The surface this nanobody covers on cytochrome c from Flavobacteriaceae is built from two stretches of the target's chain, each part helix and part loop. Leucines and isoleucines lie there among threonines, asparagines and charged residues, offering both greasy patches and hydrogen-bonding partners.

The target sequence: MDRGSKLYRKNCVVCHGKNGTGKGKRIPPLAQSDYLLNNIDKSIRGIKYGLKGEIMVNGVTYDKVMKPSGLTDPEITDIMNFILNSWDNTTETLITVETVKKVIKQ

The starting nanobody: QVQLVESGGGLVQVGGSLRLSCVVSGSISSLYNVGWYRQAPGKRREMVADIFSTGITNYAGSVKGRFTISRDNAKKTSYLQMNNVKPEDTGVYYCRLIYRRAYWGQGTQVTVSS

Predicted starting complex, target first:
Amino acid sequence: MDRGSKLYRKNCVVCHGKNGTGKGKRIPPLAQSDYLLNNIDKSIRGIKYGLKGEIMVNGVTYDKVMKPSGLTDPEITDIMNFILNSWDNTTETLITVETVKKVIKQ
Amino acid sequence: QVQLVESGGGLVQVGGSLRLSCVVSGSISSLYNVGWYRQAPGKRREMVADIFSTGITNYAGSVKGRFTISRDNAKKTSYLQMNNVKPEDTGVYYCRLIYRRAYWGQGTQVTVSS
């Protein structure tokens, strides 16, 4: 959590906000996001390799390209565990570096 | 309105096999993140196995090589195949679905006897 929170501030806040609320219809929320919470491995893939194409988050369509983060697997693990357990996200899930390593580009 | 119902628990001898099922009902087109957890009396609920939306699987070290998680999206069902069971596998087994939040089944008892 502490490492993940620092990594989130450094790498994610400029787009997704300190509270994970996104930016209007351009940048989707992470807080209480049905896409993120239903697609944990695809969300990891987005951080690792980038995300493009349409997704629907809480009934709103987003089509903004998200670039690969450049982060290491342990850093992605820490960020993802922070996201999954912040802002009233209540997944009761902790992912491991092993899970992140298994996520491939396609 | 999502409901999870576990079945297939019961008494099994050490070294034996058992297959648990978790049927998901409600307005859901596909199983997303599904996990199996277990809880022995007086202990915390622990993760046993999970499977993610793209099919990635993970296992607790204590069950790796003995248990296999799978799912059938057409039947909205997850399975936990338990092979070579040990006394420490005794407990209540719960399935959990992540759909915006965690949903849990009622649990099914597995008792490993010698």

Both chains are numbered sequentially, with no antibody numbering scheme. Every complex here is a model, and every binding outcome is a prediction drawn from it rather than a measurement.

At the outset, the binder's CDR1 loop meets the target around Leu37 and Asn38, CDR2 spans Asp41 and the helix carrying Lys102, and CDR3 reaches Asn38 and the loop around Thr91. Each mutant is made from, and compared with, the working design, which is initially this starting nanobody.

The first mutant puts arginine in place of both Ile56 in CDR2 and Tyr99 in CDR3, and is expected to hurt badly. The isoleucine had rested against the target's Lys102 and Val103, and the tyrosine against its Asn38. The mutant cannot be placed reliably on the target, so any explanation is tentative, but a positive charge beside Lys102 seems a poor exchange for hydrophobic contact.

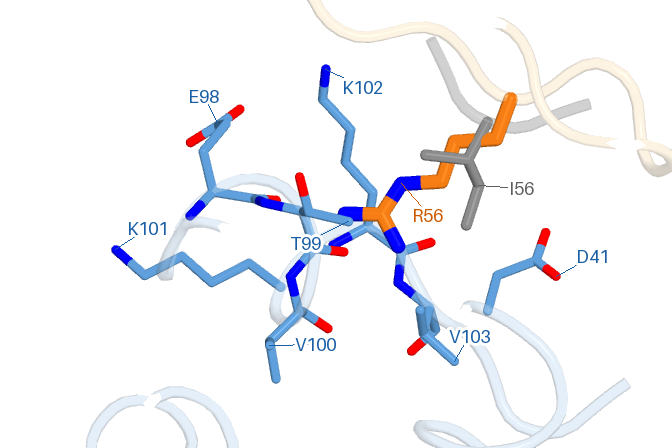
Arginine in place of binder Ile56, overlaid on the earlier pose near target Asp41, Lys102 and Val103, with the old side chain gray, the new one orange and target residues blue. In every panel, a dashed line is a polar contact in that particular model; the description keeps to bonds found in a majority of the models.

Threonine in place of Asn33 in CDR1, with leucine in place of Ile98 in CDR3, is expected to help a great deal. Thr33 keeps the hydrogen bond to the backbone of target Leu37, though it gives up touching Ile40. Leu98 retains the contact with target Thr91 and also reaches Leu37, perhaps because leucine branches farther from the backbone. Some hydrogen bonds elsewhere disappear, while the binder's framework gains one from Tyr37 to target Thr93 and a salt bridge from Arg45 to target Glu92. Both changes enter the working design.

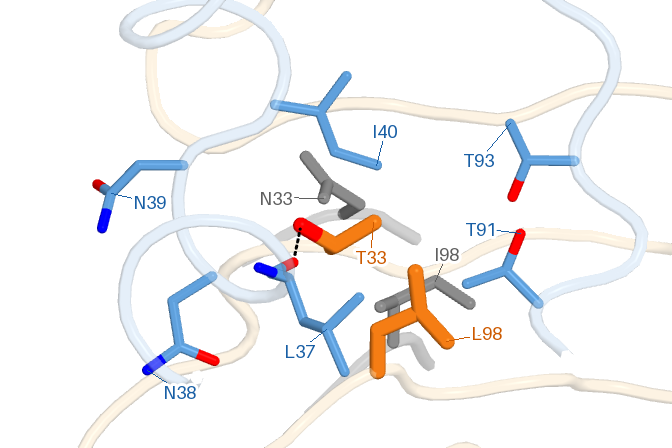
Threonine in place of binder Asn33 and leucine in place of Ile98, with target Leu37, Ile40 and Thr91.

A mutant with alanine in place of Thr33 and lysine in place of Arg101 is expected to hurt severely. Alanine has no hydroxyl to offer the backbone of target Leu37, and that hydrogen bond vanishes. Binder position 101 only grazes Leu37 with either side chain, making the alanine the likelier cause.

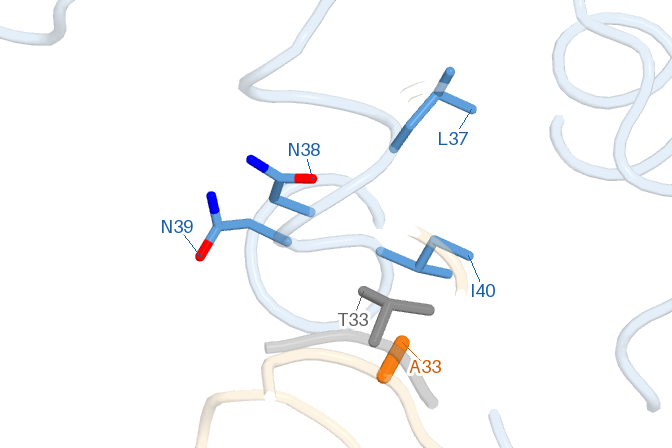
Alanine in place of binder Thr33, beside target Leu37, Asn38 and Ile40.

With proline in place of Leu98 and glutamine in place of Arg101, the pair is expected to hurt greatly. Neither new residue holds on to the target. The leucine's contacts with target Leu37 and Thr91 go, as does the hydrogen bond from binder Thr33. Proline's short ring probably cannot fill the space, and may also distort CDR3.

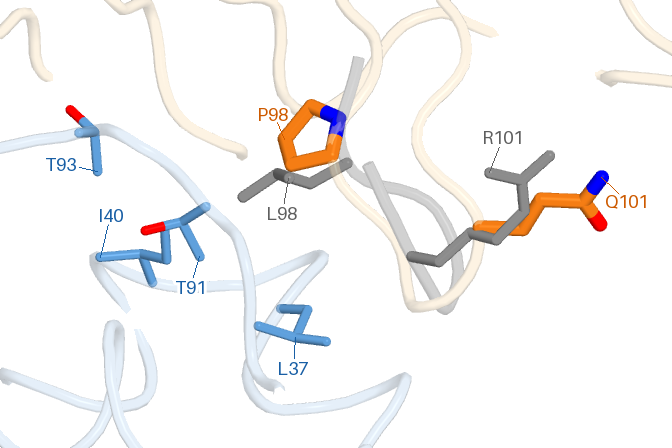
Proline in place of binder Leu98 and glutamine in place of Arg101, near target Leu37 and Thr91.

Next come valine in place of Ile56 and phenylalanine in place of Arg100, which are expected to hurt. The smaller valine no longer reaches target Lys102. Where the arginine lay against target Asp34, the phenylalanine spreads over Gln32, Ser33, Asp34 and Leu37, and its backbone bonds to Asn38. However, binder Thr33 and Leu98 both lose hold of Leu37, so the new contacts may come at the expense of more useful ones.

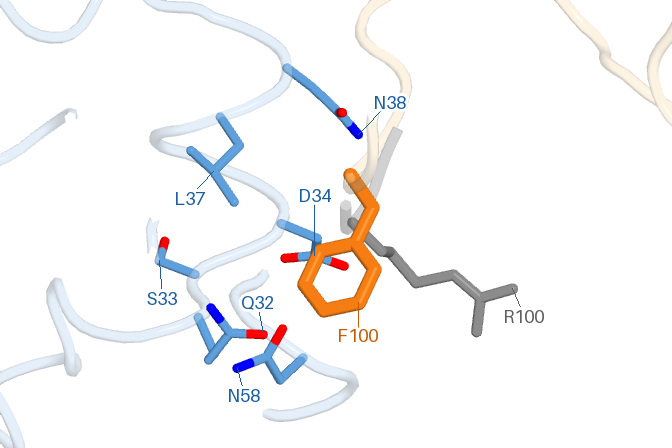
Phenylalanine in place of binder Arg100, with target Gln32, Ser33, Asp34, Leu37 and Asn38.

Leucine in place of Ile56 and glutamine in place of Asn58, both in CDR2, are also expected to hurt. Leucine keeps the contact with target Lys102 but lets go of Asp41 and Val103. Glutamine preserves the hydrogen bonds to target Leu94, Thr96 and Thr99, yet sits less closely against Thr99. Framework contacts are lost too, suggesting that even conservative changes can disturb this fit.

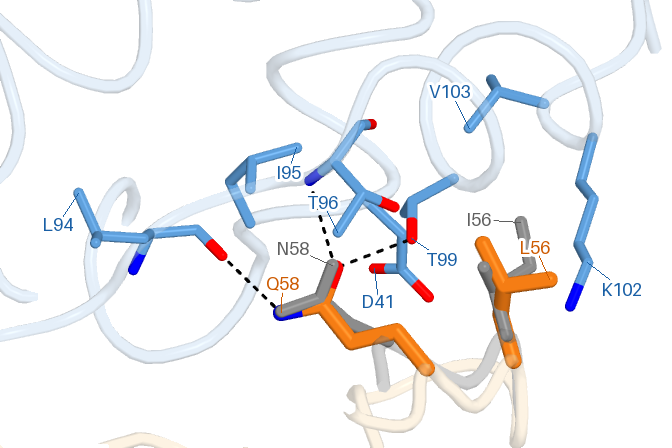
Leucine in place of binder Ile56 and glutamine in place of Asn58, among target Asp41, Thr96, Thr99, Lys102 and Val103.

The mutant carrying lysine in place of Thr54 in CDR2 and serine in place of Ala102 in CDR3 is expected to hurt a lot. Thr54 bonded to target Asp41 through both backbone and side chain, and leaned against Lys42. Lysine keeps only the backbone bond and brings its positive charge close to that of Lys42. Binder position 102 merely brushes the target before and after, so the lost bond and the repulsion are the more plausible explanation.

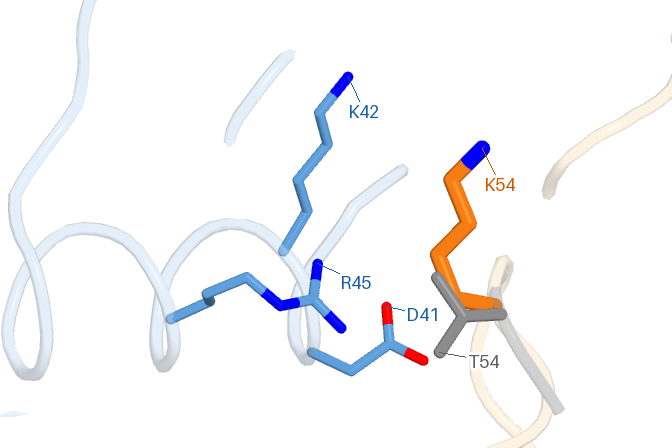
Lysine in place of binder Thr54, near target Asp41, Lys42 and Arg45.

Glycine in place of Ser53, together with phenylalanine in place of Leu98, is expected to hurt markedly. Glycine loses both of the serine's hydrogen bonds to target Asp41. The phenylalanine keeps target Leu37 and Thr91 and adds Ile40, although binder Arg96 loses its bond to the Thr91 backbone. The loosened grip on Asp41 could account for the result, but crowding by the ring cannot be excluded.

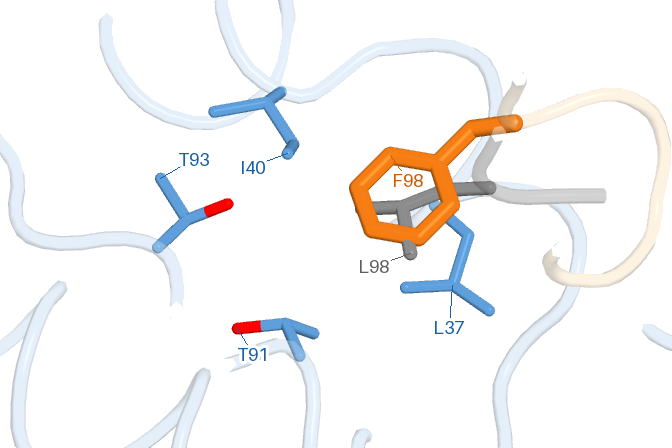
Phenylalanine in place of binder Leu98, with target Leu37, Ile40 and Thr91.

Putting phenylalanine in place of Gly55 and lysine in place of Arg96 is expected to hurt badly. The glycine made only glancing contact with target Asp41, while the arginine hydrogen-bonded to Thr93 and the backbone of Thr91. No dependable complex emerges. The CDR2 turn may need glycine's flexibility, or lysine may be unable to reproduce the bonds of arginine's forked tip.

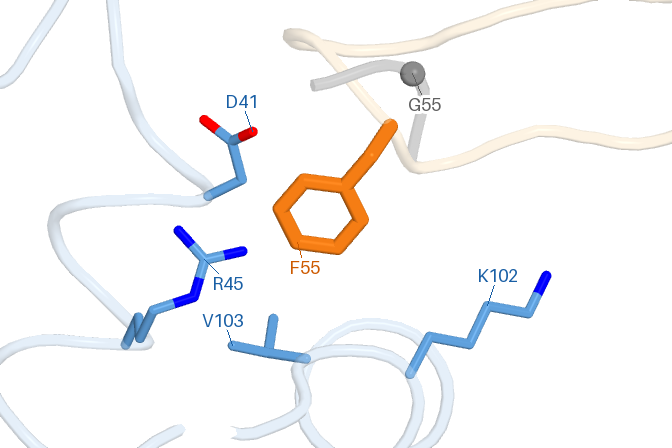
Phenylalanine in place of binder Gly55, near target Asp41, Arg45, Lys102 and Val103.

Leucine in place of Ile56 returns, now with glycine in place of Leu98, and the combination is expected to hurt heavily. Leu56 touches target Asp41, Thr99 and Lys102 but again misses Val103. Gly98 leaves target Leu37 and Thr91 behind and only skims Asn38. Binder Thr33 loses its hydrogen bond, and the bonds to target Thr93 are reshuffled, as though removing the side chain lets the interface slip.

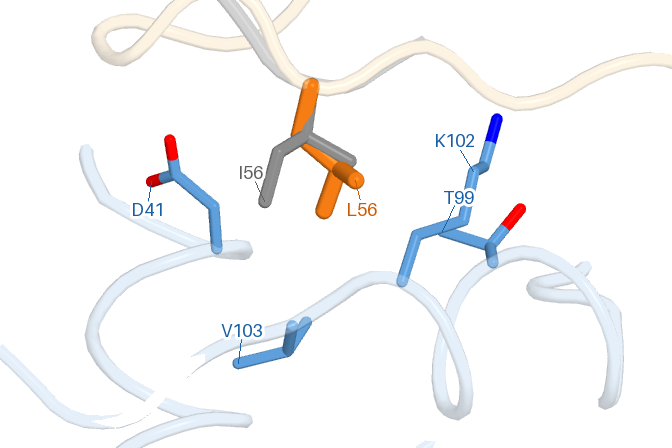
Leucine in place of binder Ile56, with target Asp41, Thr99, Lys102 and Val103.

Serine in place of Thr54 and isoleucine in place of Leu98 are expected to hurt by a wide margin. Serine keeps both hydrogen bonds to target Asp41 but, lacking threonine's methyl group, no longer nestles against Asp41 and Lys42. Isoleucine, the original residue at 98, touches target Thr91 and Thr93 but not Leu37. Binder Thr33 loses its bond to Leu37 as well, and new CDR3 contacts apparently do not compensate.

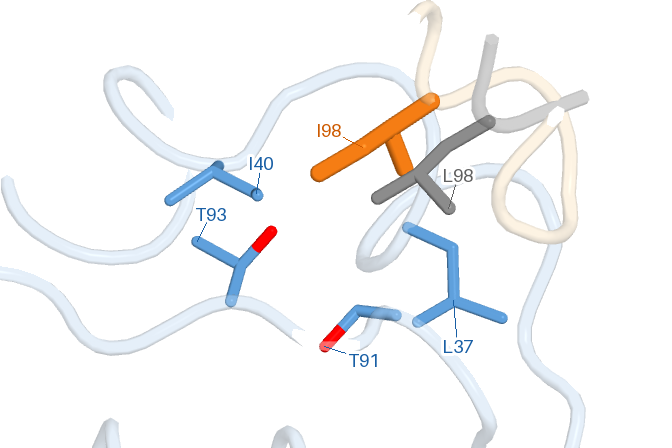
Isoleucine in place of binder Leu98, near target Leu37, Thr91 and Thr93.

Another mutant has serine in place of Leu31 in CDR1 and glycine in place of Arg100 in CDR3, and is expected to help. Leu31 had no lasting contact, and Arg100 lay against target Asp34. Both new residues hydrogen-bond to target Asn38 through their backbones, and binder Thr33 adds a bond to that residue's backbone. Smaller side chains may let the loops settle around Asn38, though binder Tyr32 loses its contact there and Ser53 loses its backbone bond to target Asp41. This becomes the working design.

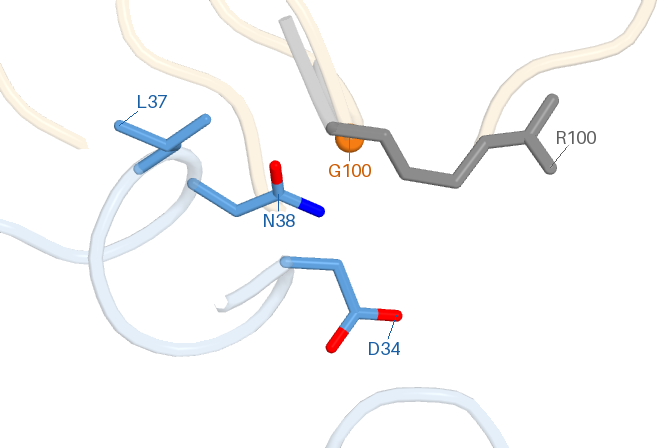
Glycine in place of binder Arg100, near target Asp34, Leu37 and Asn38.

Histidine in place of Ser31, with arginine in place of Phe52 in CDR2, is expected to hurt severely. The serine's backbone had bonded to target Asn38, and the phenylalanine had covered Ile40, Asp41 and Ile95. The model finds no convincing placement for this mutant. A charged side chain probably suits those two isoleucines poorly, although histidine's bulk may contribute.

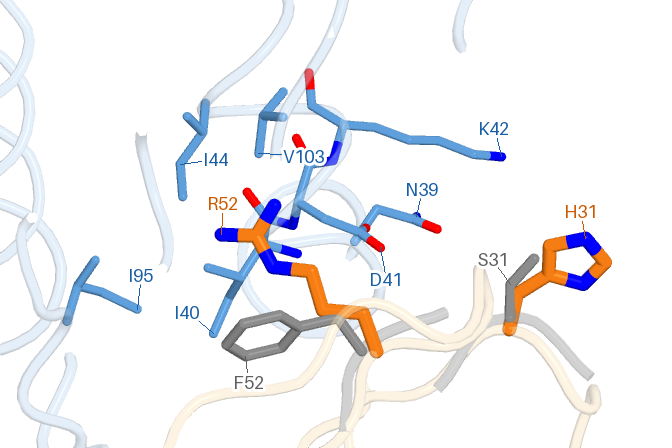
Arginine in place of binder Phe52 and histidine in place of Ser31, overlaid on the earlier pose near target Asn39, Ile40, Asp41 and Ile95.

Isoleucine in place of Val34 in CDR1 and glutamine in place of Asn58 are expected to hurt. Binder position 34 stays clear of the target either way. Glutamine again keeps the hydrogen bonds while losing close contact with target Thr99, and the framework again lets go of Thr93 and Leu94. The repeat hints that glutamine is too long for this spot.

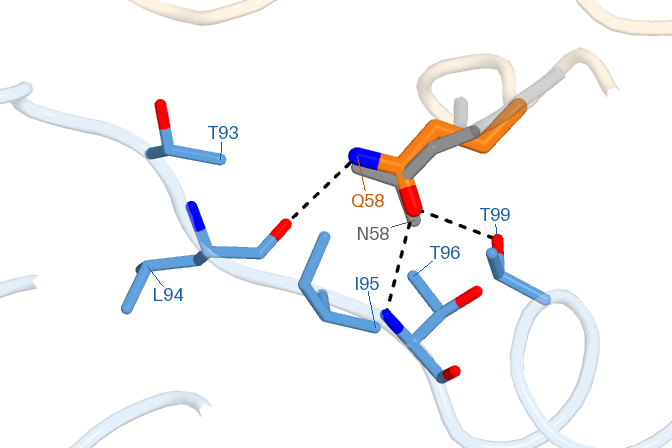
Glutamine in place of binder Asn58, with target Leu94, Ile95, Thr96 and Thr99.

Pairing serine in place of Thr54 with arginine in place of Gly100 is expected to hurt. Arginine regains target Asp34 and keeps the backbone bond to Asn38, so its contacts show no obvious penalty. Serine once more preserves the hydrogen bonds without the snug fit against target Asp41 and Lys42, and binder Ile56 loses Asp41. Threonine's methyl group may therefore matter.

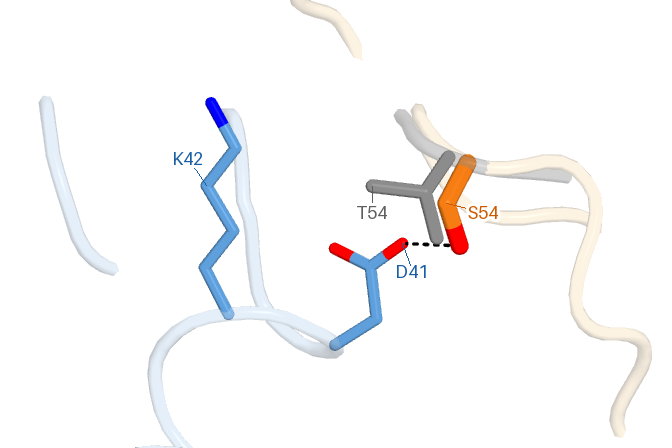
Serine in place of binder Thr54, beside target Asp41 and Lys42.

Aspartate in place of Phe52 and lysine in place of Thr57 are expected to hurt greatly. The ring had covered target Ile40 and Ile95, while the threonine bonded to Thr99 and Lys102. With no trustworthy complex, the cause is uncertain, but each change brings like charges together: aspartate near target Asp41, and lysine near target Lys102.

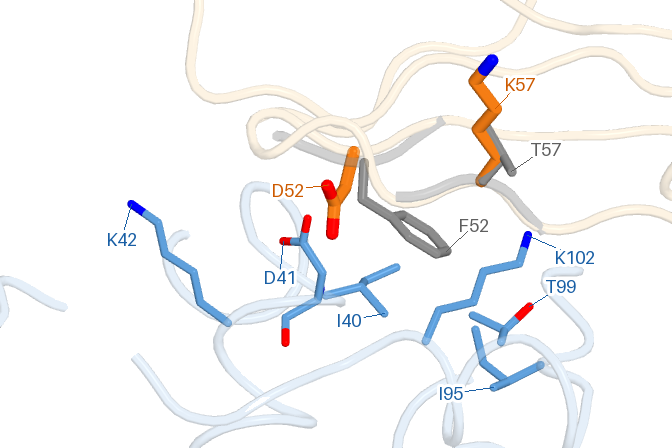
Aspartate in place of binder Phe52 and lysine in place of Thr57, overlaid on the earlier pose near target Ile40, Asp41, Ile95 and Lys102.

Isoleucine in place of Val34, this time with glutamate in place of Ala102, is expected to help. Ile34 still does not touch the target. Where alanine made no stable contact, glutamate lies along target Thr90 and Thr91 and hydrogen-bonds to both the backbone and hydroxyl of Thr91. Binder Leu98 shifts from Thr91 to Thr90, and Tyr37 loses its bond to target Thr93. The glutamate is the likelier source of the gain, though it is never tested alone. Both changes are kept.

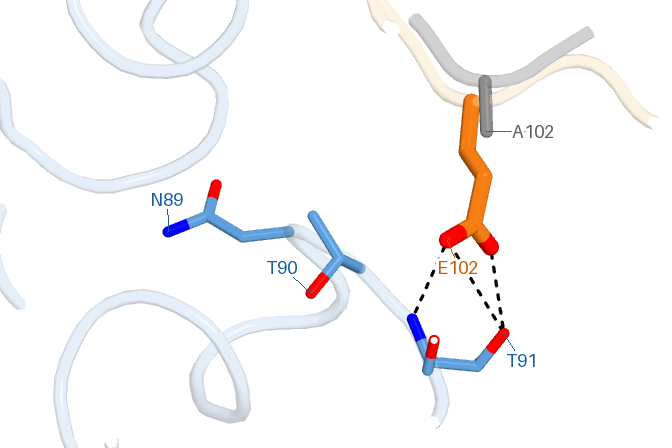
Glutamate in place of binder Ala102, with target Asn89, Thr90 and Thr91.

That mutant is the best design overall, with a confidently modelled interface and predicted binding far better than at the start. It carries Ser31, Thr33, Ile34, Leu98, Gly100 and Glu102.

Its sequence: QVQLVESGGGLVQVGGSLRLSCVVSGSISSSYTIGWYRQAPGKRREMVADIFSTGITNYAGSVKGRFTISRDNAKKTSYLQMNNVKPEDTGVYYCRLLYGREYWGQGTQVTVSS

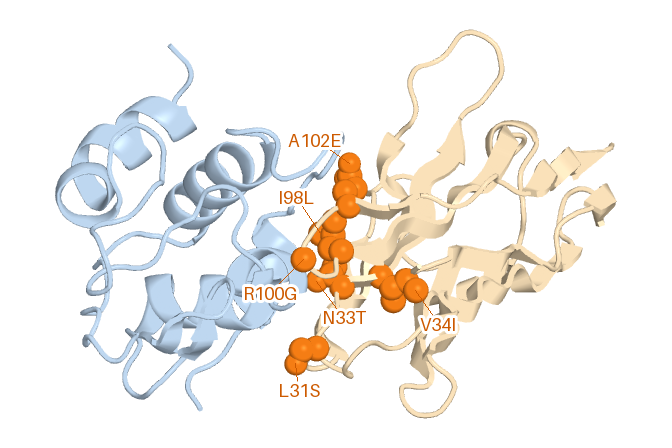
The whole final complex, with the target pale blue, the binder pale orange and side chains that differ from the start as orange spheres.

Because the changes come in pairs, the lessons for single positions remain inferences. The predictions favor a binder that holds target Leu37 and Asn38 closely, with a small hydrogen-bonding side chain at binder position 33, leucine at 98, and small residues at 31 and 100 whose backbones can reach Asn38. In CDR2 they favor an aromatic ring at 52 over target Ile40 and Ile95, Ser53 and Thr54 bonded to target Asp41, and isoleucine at 56 against target Val103. Binder Thr57 and Asn58 supply hydrogen bonds around target Thr99 and Lys102. Along the target's Thr90 to Thr93 loop, the favored partners are long and polar: Arg96, Glu102 and the framework's Arg45.

The same predictions argue against charge at binder position 52, positive side chains near target Lys42 or Lys102, glycine or proline at binder position 98, and removing the hydroxyls at 33, 53 or 54. Even near-identical replacements at binder positions 54, 56 and 58 appear only in mutants expected to hurt, so this surface seems to need the right side-chain shape as well as the right chemistry.